Editing a minibinder against ribosomal protein L11 methyltransferase

The target is the 50S ribosomal protein L11 methyltransferase from Xanthomonadaceae, possibly just one domain of it.

Target sequence: ERLGGGDVLDFGCGSGILALAALKLGAVYAVGVDNDPQALLASRENALRNRVAERLEVYLPAEAPVRRYPVVVANILASTLVALAERLAGYVAPGGRLALSGILRGEEEEVLRCYAVWLDVLGCEEEDGWIRIDGVRRC

Starting binder: MRRRRRRRLIEALATLILRHPPPPSSSDEELVVVEPVGDGIKIRFDRRGRVAVVVIDPDGRVRRRRRR

Backbone model:
Amino acid sequence: ERLGGGDVLDFGCGSGILALAALKLGAVYAVGVDNDPQALLASRENALRNRVAERLEVYLPAEAPVRRYPVVVANILASTLVALAERLAGYVAPGGRLALSGILRGEEEEVLRCYAVWLDVLGCEEEDGWIRIDGVRRC
Amino acid sequence: MRRRRRRRLIEALATLILRHPPPPSSSDEELVVVEPVGDGIKIRFDRRGRVAVVVIDPDGRVRRRRRR
Repeated sequence: ERLGGGDVLDFGCGSGILALAALKLGAVYAVGVDNDPQALLASRENALRNRVAERLEVYLPAEAPVRRYPVVVANILASTLVALAERLAGYVAPGGRLALSGILRGEEEEVLRCYAVWLDVLGCEEEDGWIRIDGVRRC
Repeated sequence: MRRRRRRRLIEALATLILRHPPPPSSSDEELVVVEPVGDGIKIRFDRRGRVAVVVIDPDGRVRRRRRR
């Protein structure tokens, strides 16, 4: 409850690496969401290891607060990004930023087409066969 | 969060996300350590014995480090 107003949402947080990086780079609070209970445990363990446990809250998707964030990151498979597009876009505050990865070369067109409904796309970059898409949420 | 820091945060996270692809299995464990380096941070992550290091300077820029 106290941390429900986090600066960053890490959807599909896994080990929490993106949330932890955000906190160390100046985010005040972070929220992680993952369907795997073991990912929630790993995220909390890594938060303790990095002395930021009080600035991270993690949830299963069904338990996640219903709210919007100024920054959302999601590093999950492209098929999941497409399947959950409305939900993920819904977490982004108007004018907020969304960064997506977990996308292999050749998958980016479908993801771009899907998210163009909600985003003004700023970039689509590739490294080592992986694609990152980022953009700004339209109202 | 100040607008300048938010922009740097987004740029750093977007770059980091390219260097940290999803694991082959959703239950893979990953140890993560984040420590200061000068005015920036160093992120060390270990996935199944594969160690990678990413350094992020205070402007949010990312520099590659050699793997171990």

Nothing here was tested at the bench; all structures and effects on binding are computed.

Problem. V32, in the binder's first strand, rests against target I17, L20 and N46. True or false: the V32E design is predicted to bind less tightly than its parent, the starting binder.

Solution. True, far less tightly. No reliable bound structure emerges, probably because a charged carboxylate suits the greasy I17 and L20 patch poorly. The parent stays.

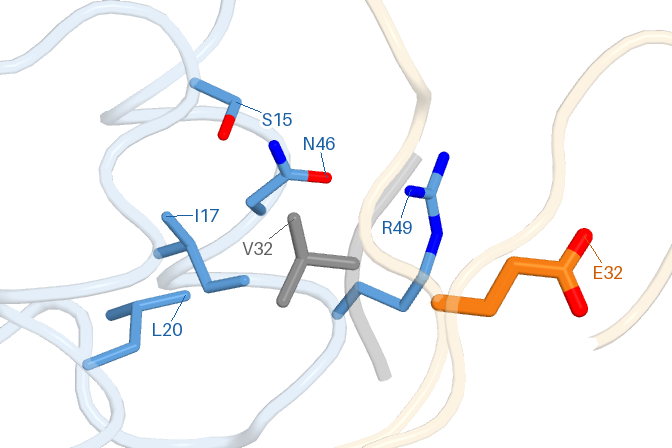
V32E near target I17, L20 and N46, with the old side chain gray, the new one orange and target residues blue. Each close-up shows one of several predicted models, with close polar atoms joined by dashes; a bond that most other predictions lack is treated as absent in the text.

Problem. Binder R19, in the helix, forms a salt bridge with target E127, while strand residue V34 touches target K24. Does R19H with V34D weaken or strengthen the predicted grip?

Solution. It weakens it greatly, leaving no trustworthy pose, and both edits are dropped. Histidine would likely lose the salt bridge, and aspartate puts charge where a nonpolar side chain lay. Either could be responsible.

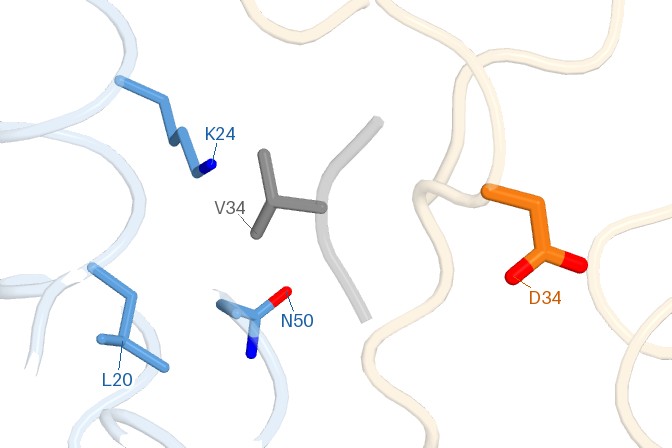
V34D, laid onto the parent's pose, with target L20, K24 and N50.

Problem. The binder's helical R6 touches target V71, and I43 in its second strand touches target I17. Is it correct that R6E with I43Q outperforms the parent in predicted binding?

Solution. Incorrect; it falls far short and is discarded. The model cannot place the binder with confidence. A polar glutamine against target I17 is a plausible cause, though the charge reversal may also matter.

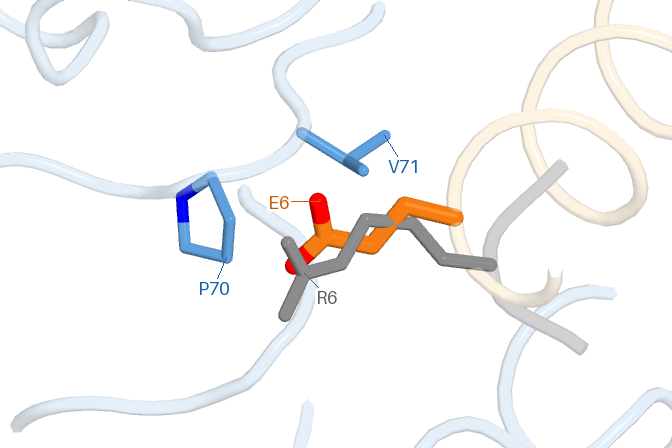
R6E with target P70 and V71.

Problem. Binder R6 touches target V71, while L31, in the first strand, only grazes target N46 and R49. True or false: R6Q with L31E is predicted to bind less tightly than the parent.

Solution. False; binding is roughly equal, so the parent stays. Q6 hydrogen-bonds to the backbone of target P70, and E31 pairs with target R49. These exposed polar contacts may merely repay the cost of displacing water.

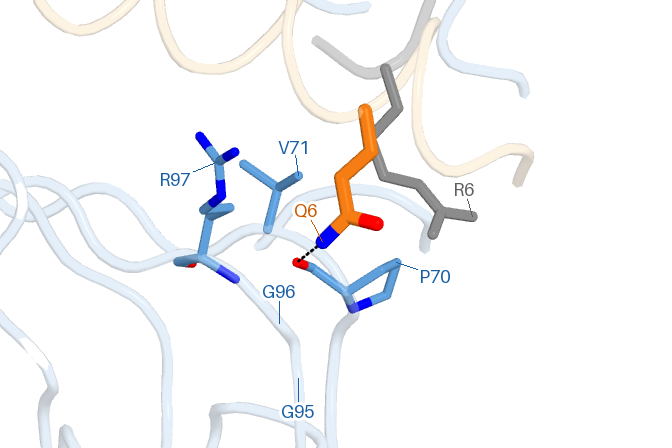
R6Q with target P70, V71 and R97.

Problem. Binder loop residue E30 hydrogen-bonds to target S15, and L31 makes little contact. Do E30M and L31F together loosen or tighten the modelled grip?

Solution. Neither, and they are not kept. M30 gives up the hydrogen bond and hardly reaches the target, while F31 lies against target R49. Both positions appear forgiving, unless a loss and a gain cancel.

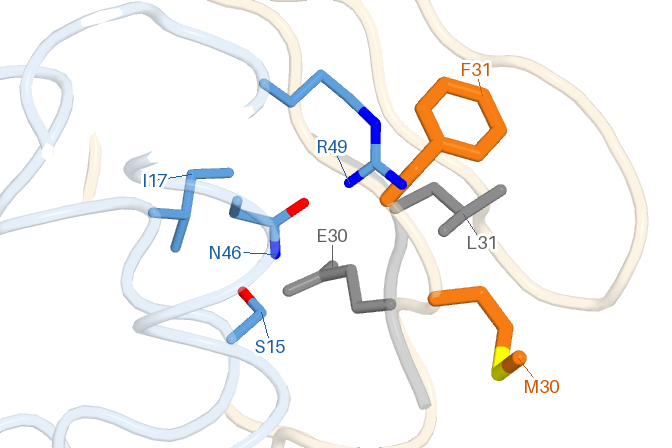
E30M and L31F with target S15, N46 and R49.

Problem. The binder's helical I17 contacts target L18, N75, S101 and R132. Is I17M expected to outperform the parent?

Solution. Yes, and it becomes the parent. M17 keeps target L18 and S101 and trades the other two for V73, A74, A99 and L100. Its flexible, unbranched chain seems to reach a hydrophobic floor that isoleucine misses.

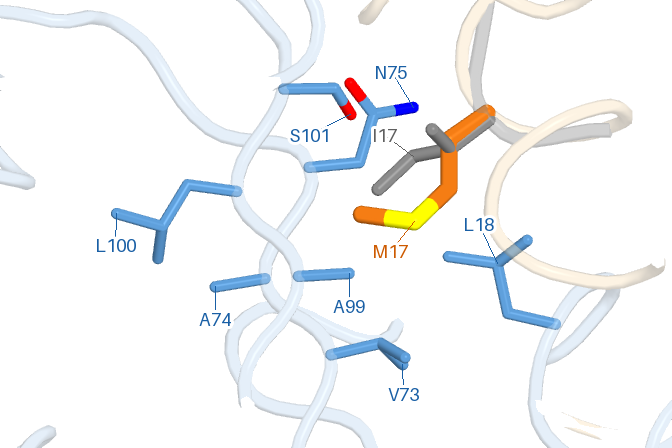
I17M with target L18, V73, A74, A99, L100 and S101.

Problem. Binder L16, also in the helix, lies against target I17 and L18. True or false: L16F is predicted to bind less tightly than the parent.

Solution. False; the two are about level, and leucine stays. F16 touches the same pair, suggesting that the ring fits but finds nothing more to cover.

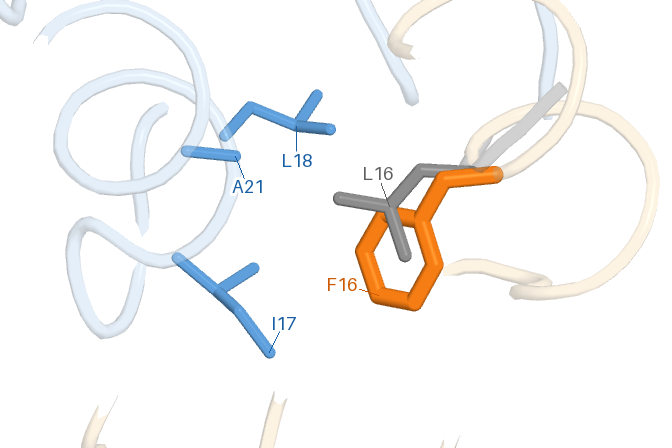
L16F with target I17, L18 and A21.

Problem. Binder M17 sits among target L18, V73 and A99, and second-strand I41 meets target A21, K24 and L25. What do M17Y and I41V do to the predicted grip?

Solution. They weaken it sharply and are rejected. Y17 loses target V73, A99 and L100, and the shorter V41 loses A21. A rigid ring may fit the pocket badly, but the two losses cannot be separated.

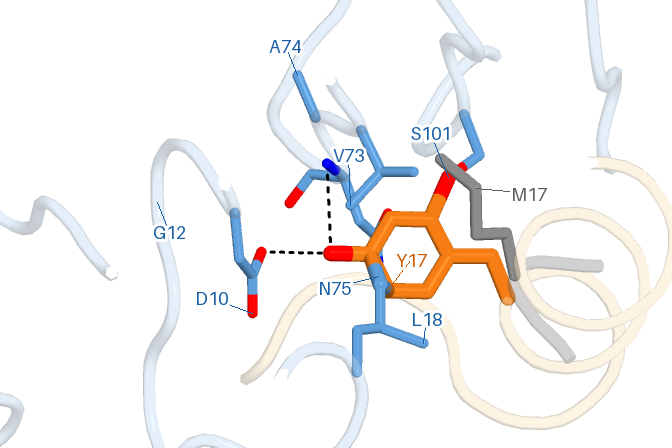
M17Y with target L18, V73, A74, N75 and S101.

Problem. The binder's helical L9 touches target A22 and L25, and L31 still only skims target N46 and R49. Is it correct that L9I with L31D beats the parent in predicted binding?

Solution. Correct, and both edits carry forward. I9 adds target A27, and D31 forms a salt bridge with target R49. E31 made that bridge earlier in a design that gained nothing, so closer helix packing may contribute, though neither edit is isolated.

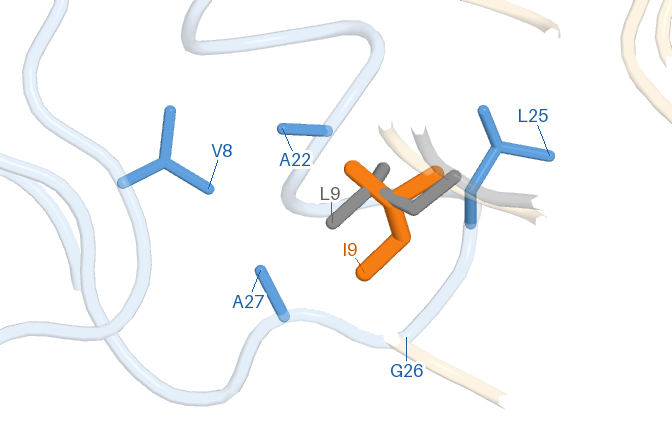
L9I with target A22, L25 and A27.

Problem. Binder A14, in the helix, touches target R132 and accepts a backbone hydrogen bond from it; I43 touches target I17. True or false: A14G with I43V is predicted to bind less tightly than the parent.

Solution. False; it binds more tightly and is the new parent. G14 keeps the hydrogen bond, V43 keeps target I17, and binder V34 now reaches target A21. Smaller residues may let the binder settle closer, but the contacts do not clearly explain the gain.

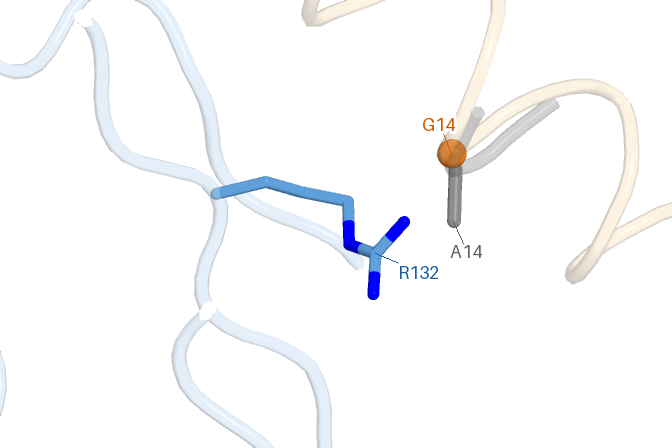
A14G with target R132.

Problem. The binder's helical R5 touches target G26, and V34 nestles against target L20, A21 and K24. Do R5K and V34Y weaken or strengthen the computed grip?

Solution. They weaken it severely, with no dependable pose, so the parent stands. Lysine is a mild substitution, which makes the likelier cause a tyrosine crowding the space that valine fills.

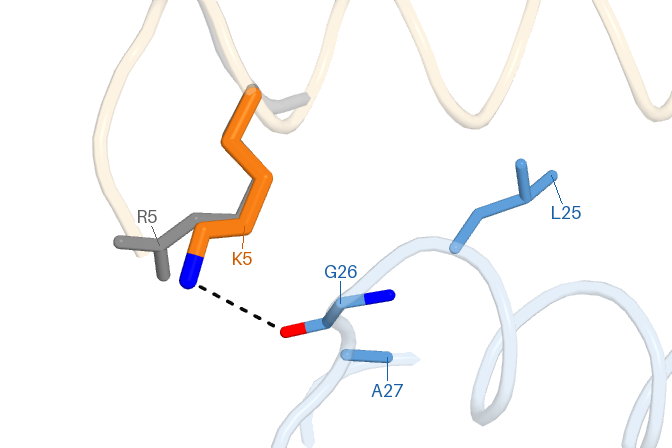
R5K with target L25, G26 and A27.

Problem. Binder loop residue E29 has no lasting target contact, and second-strand F45 touches target I17. Is E29Y with F45V expected to outperform the parent?

Solution. Yes, and both edits are adopted. Y29 lies across target G14, S15, Q38, A39 and A42 and hydrogen-bonds to D36, while V45 nearly leaves target I17. The newly covered patch probably supplies the gain, as it suits a flat ring with a polar tip.

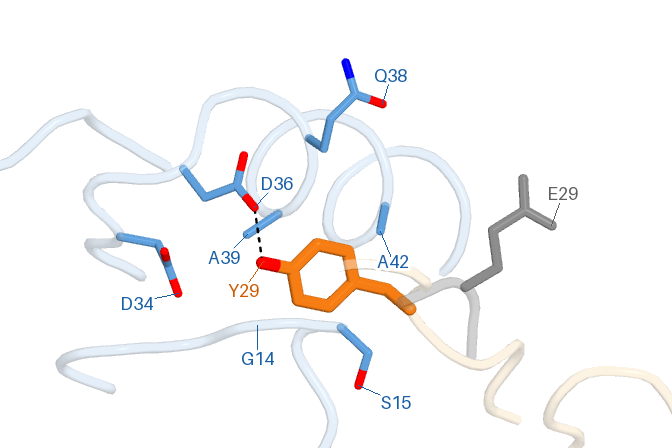
E29Y with target G14, S15, D36, Q38, A39 and A42.

Problem. Binder E30 hydrogen-bonds to target S15 and, through its backbone, to N46. True or false: E30P is predicted to bind less tightly than the parent.

Solution. False; binding is much the same, and glutamate stays. P30 still touches target S15 and keeps the backbone bond, so the hydrogen bond to S15 seems dispensable, as E30M suggested.

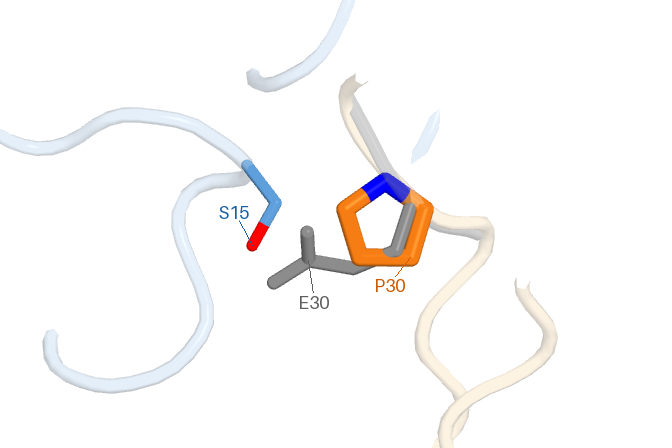
E30P with target S15.

Problem. In the binder's helix, R5 hydrogen-bonds to the backbone of target G26, and I10 touches target V71 and R97. Do R5L and I10V loosen or tighten the predicted grip?

Solution. Neither, and the parent is retained. L5 touches target G26 without the hydrogen bond, and V10 keeps both partners. This end of the helix appears tolerant.

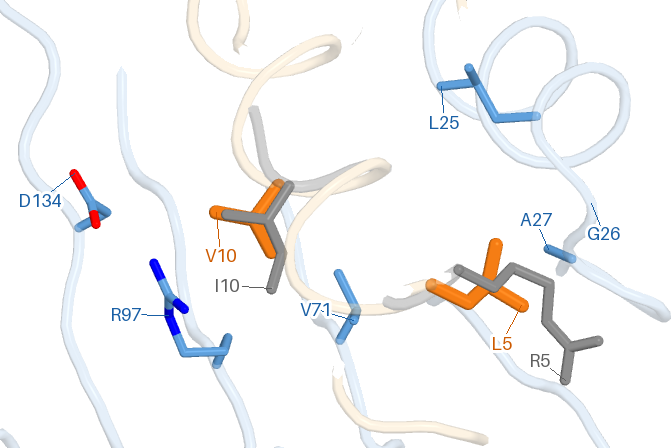
R5L and I10V with target G26, V71 and R97.

Problem. Binder M17 reaches target L18, V73, A99, L100 and S101, while loop residue H20 touches target I17 and makes a backbone bond to N75. Is it correct that M17Y with H20M outperforms the parent in predicted binding?

Solution. Incorrect; it does far worse and is set aside. M20 preserves histidine's contacts, but Y17 trades target L100 for N75 and R132, and binder G14 loses its bond to target R132. Both designs with Y17 fare badly, pointing to excess bulk, although tyrosine is never tried alone.

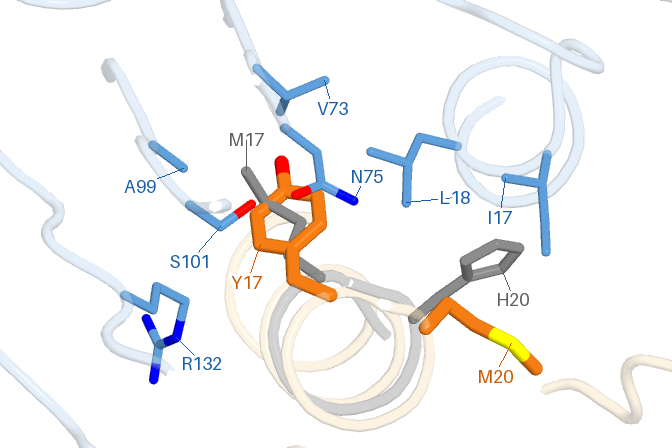
M17Y and H20M with target I17, L18, V73, N75 and R132.

Problem. The binder's helical R8 hydrogen-bonds to the backbone of target L25, and Y29 covers the patch around target D36. True or false: R8Y with Y29E is predicted to bind less tightly than the parent.

Solution. True, so neither edit is kept. Neither new residue holds a stable contact. The result supports a role for Y29, whose replacement may be repelled by target D36, but losing R8 could also count.

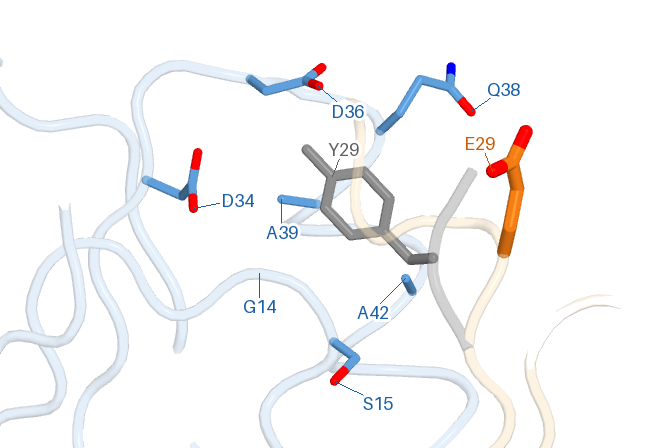
Y29E with target G14, S15, D36, Q38, A39 and A42.

Problem. Binder L16 touches target I17 and L18. V32 touches target I17, L20 and N46, with backbone bonds to N46 and N50. Do L16Y and V32S weaken or strengthen the modelled grip?

Solution. They weaken it greatly, and the parent stays. Y16 keeps its partners; S32 keeps the backbone bonds but no longer packs against target L20 or N46. Since F16 was tolerated and E32 was not, losing valine is the likelier cause, though tyrosine's hydroxyl may add to it.

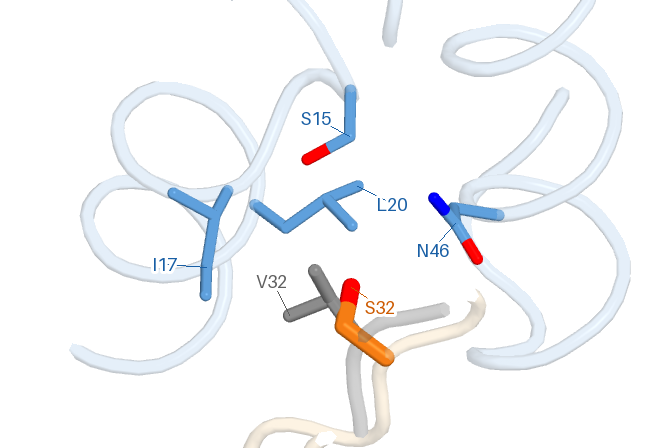
V32S with target S15, I17, L20 and N46.

The best design carries L9I, A14G, I17M, E29Y, L31D, I43V and F45V. It has a confidently modelled interface and is predicted to bind far better than the starting binder.

Final binder: MRRRRRRRIIEALGTLMLRHPPPPSSSDYEDVVVEPVGDGIKVRVDRRGRVAVVVIDPDGRVRRRRRR

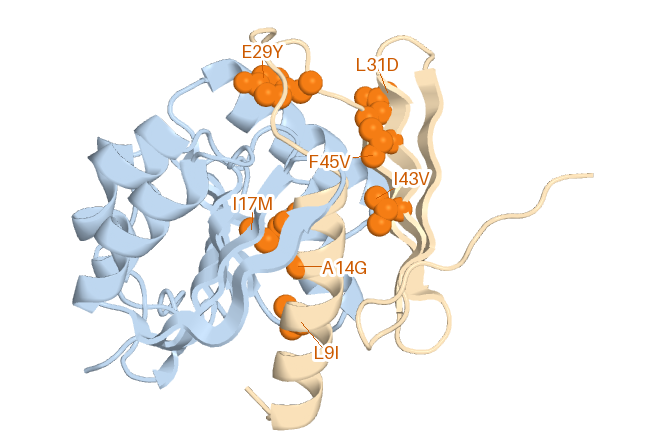
The final complex, with the target pale blue, the binder pale orange and changed side chains as orange spheres.

The predictions favor a binder that covers target I17, L18, L20, A21 and L25 with well-sized nonpolar side chains. In the binder's helix, that means aliphatic residues at 9 and 13, leucine or phenylalanine at 16, and methionine at 17, reaching toward target V73 and A99. In its strands, they favor valine at 32 and 34, whose backbones bond to target N46 and N50, and aliphatic residues at 41 and 43.

Around this core, the favored design has glycine at 14 beside target R132, tyrosine at 29 against target D36, and arginines at 8 and 19 engaging target L25 and E127, though none was changed alone. Binder positions 5, 6, 10, 30 and 31 allow some variety. The clearest thing to avoid is charge at 32. Evidence from paired edits also argues against serine at 32, aspartate or tyrosine at 34, glutamine at 43 and tyrosine at 17.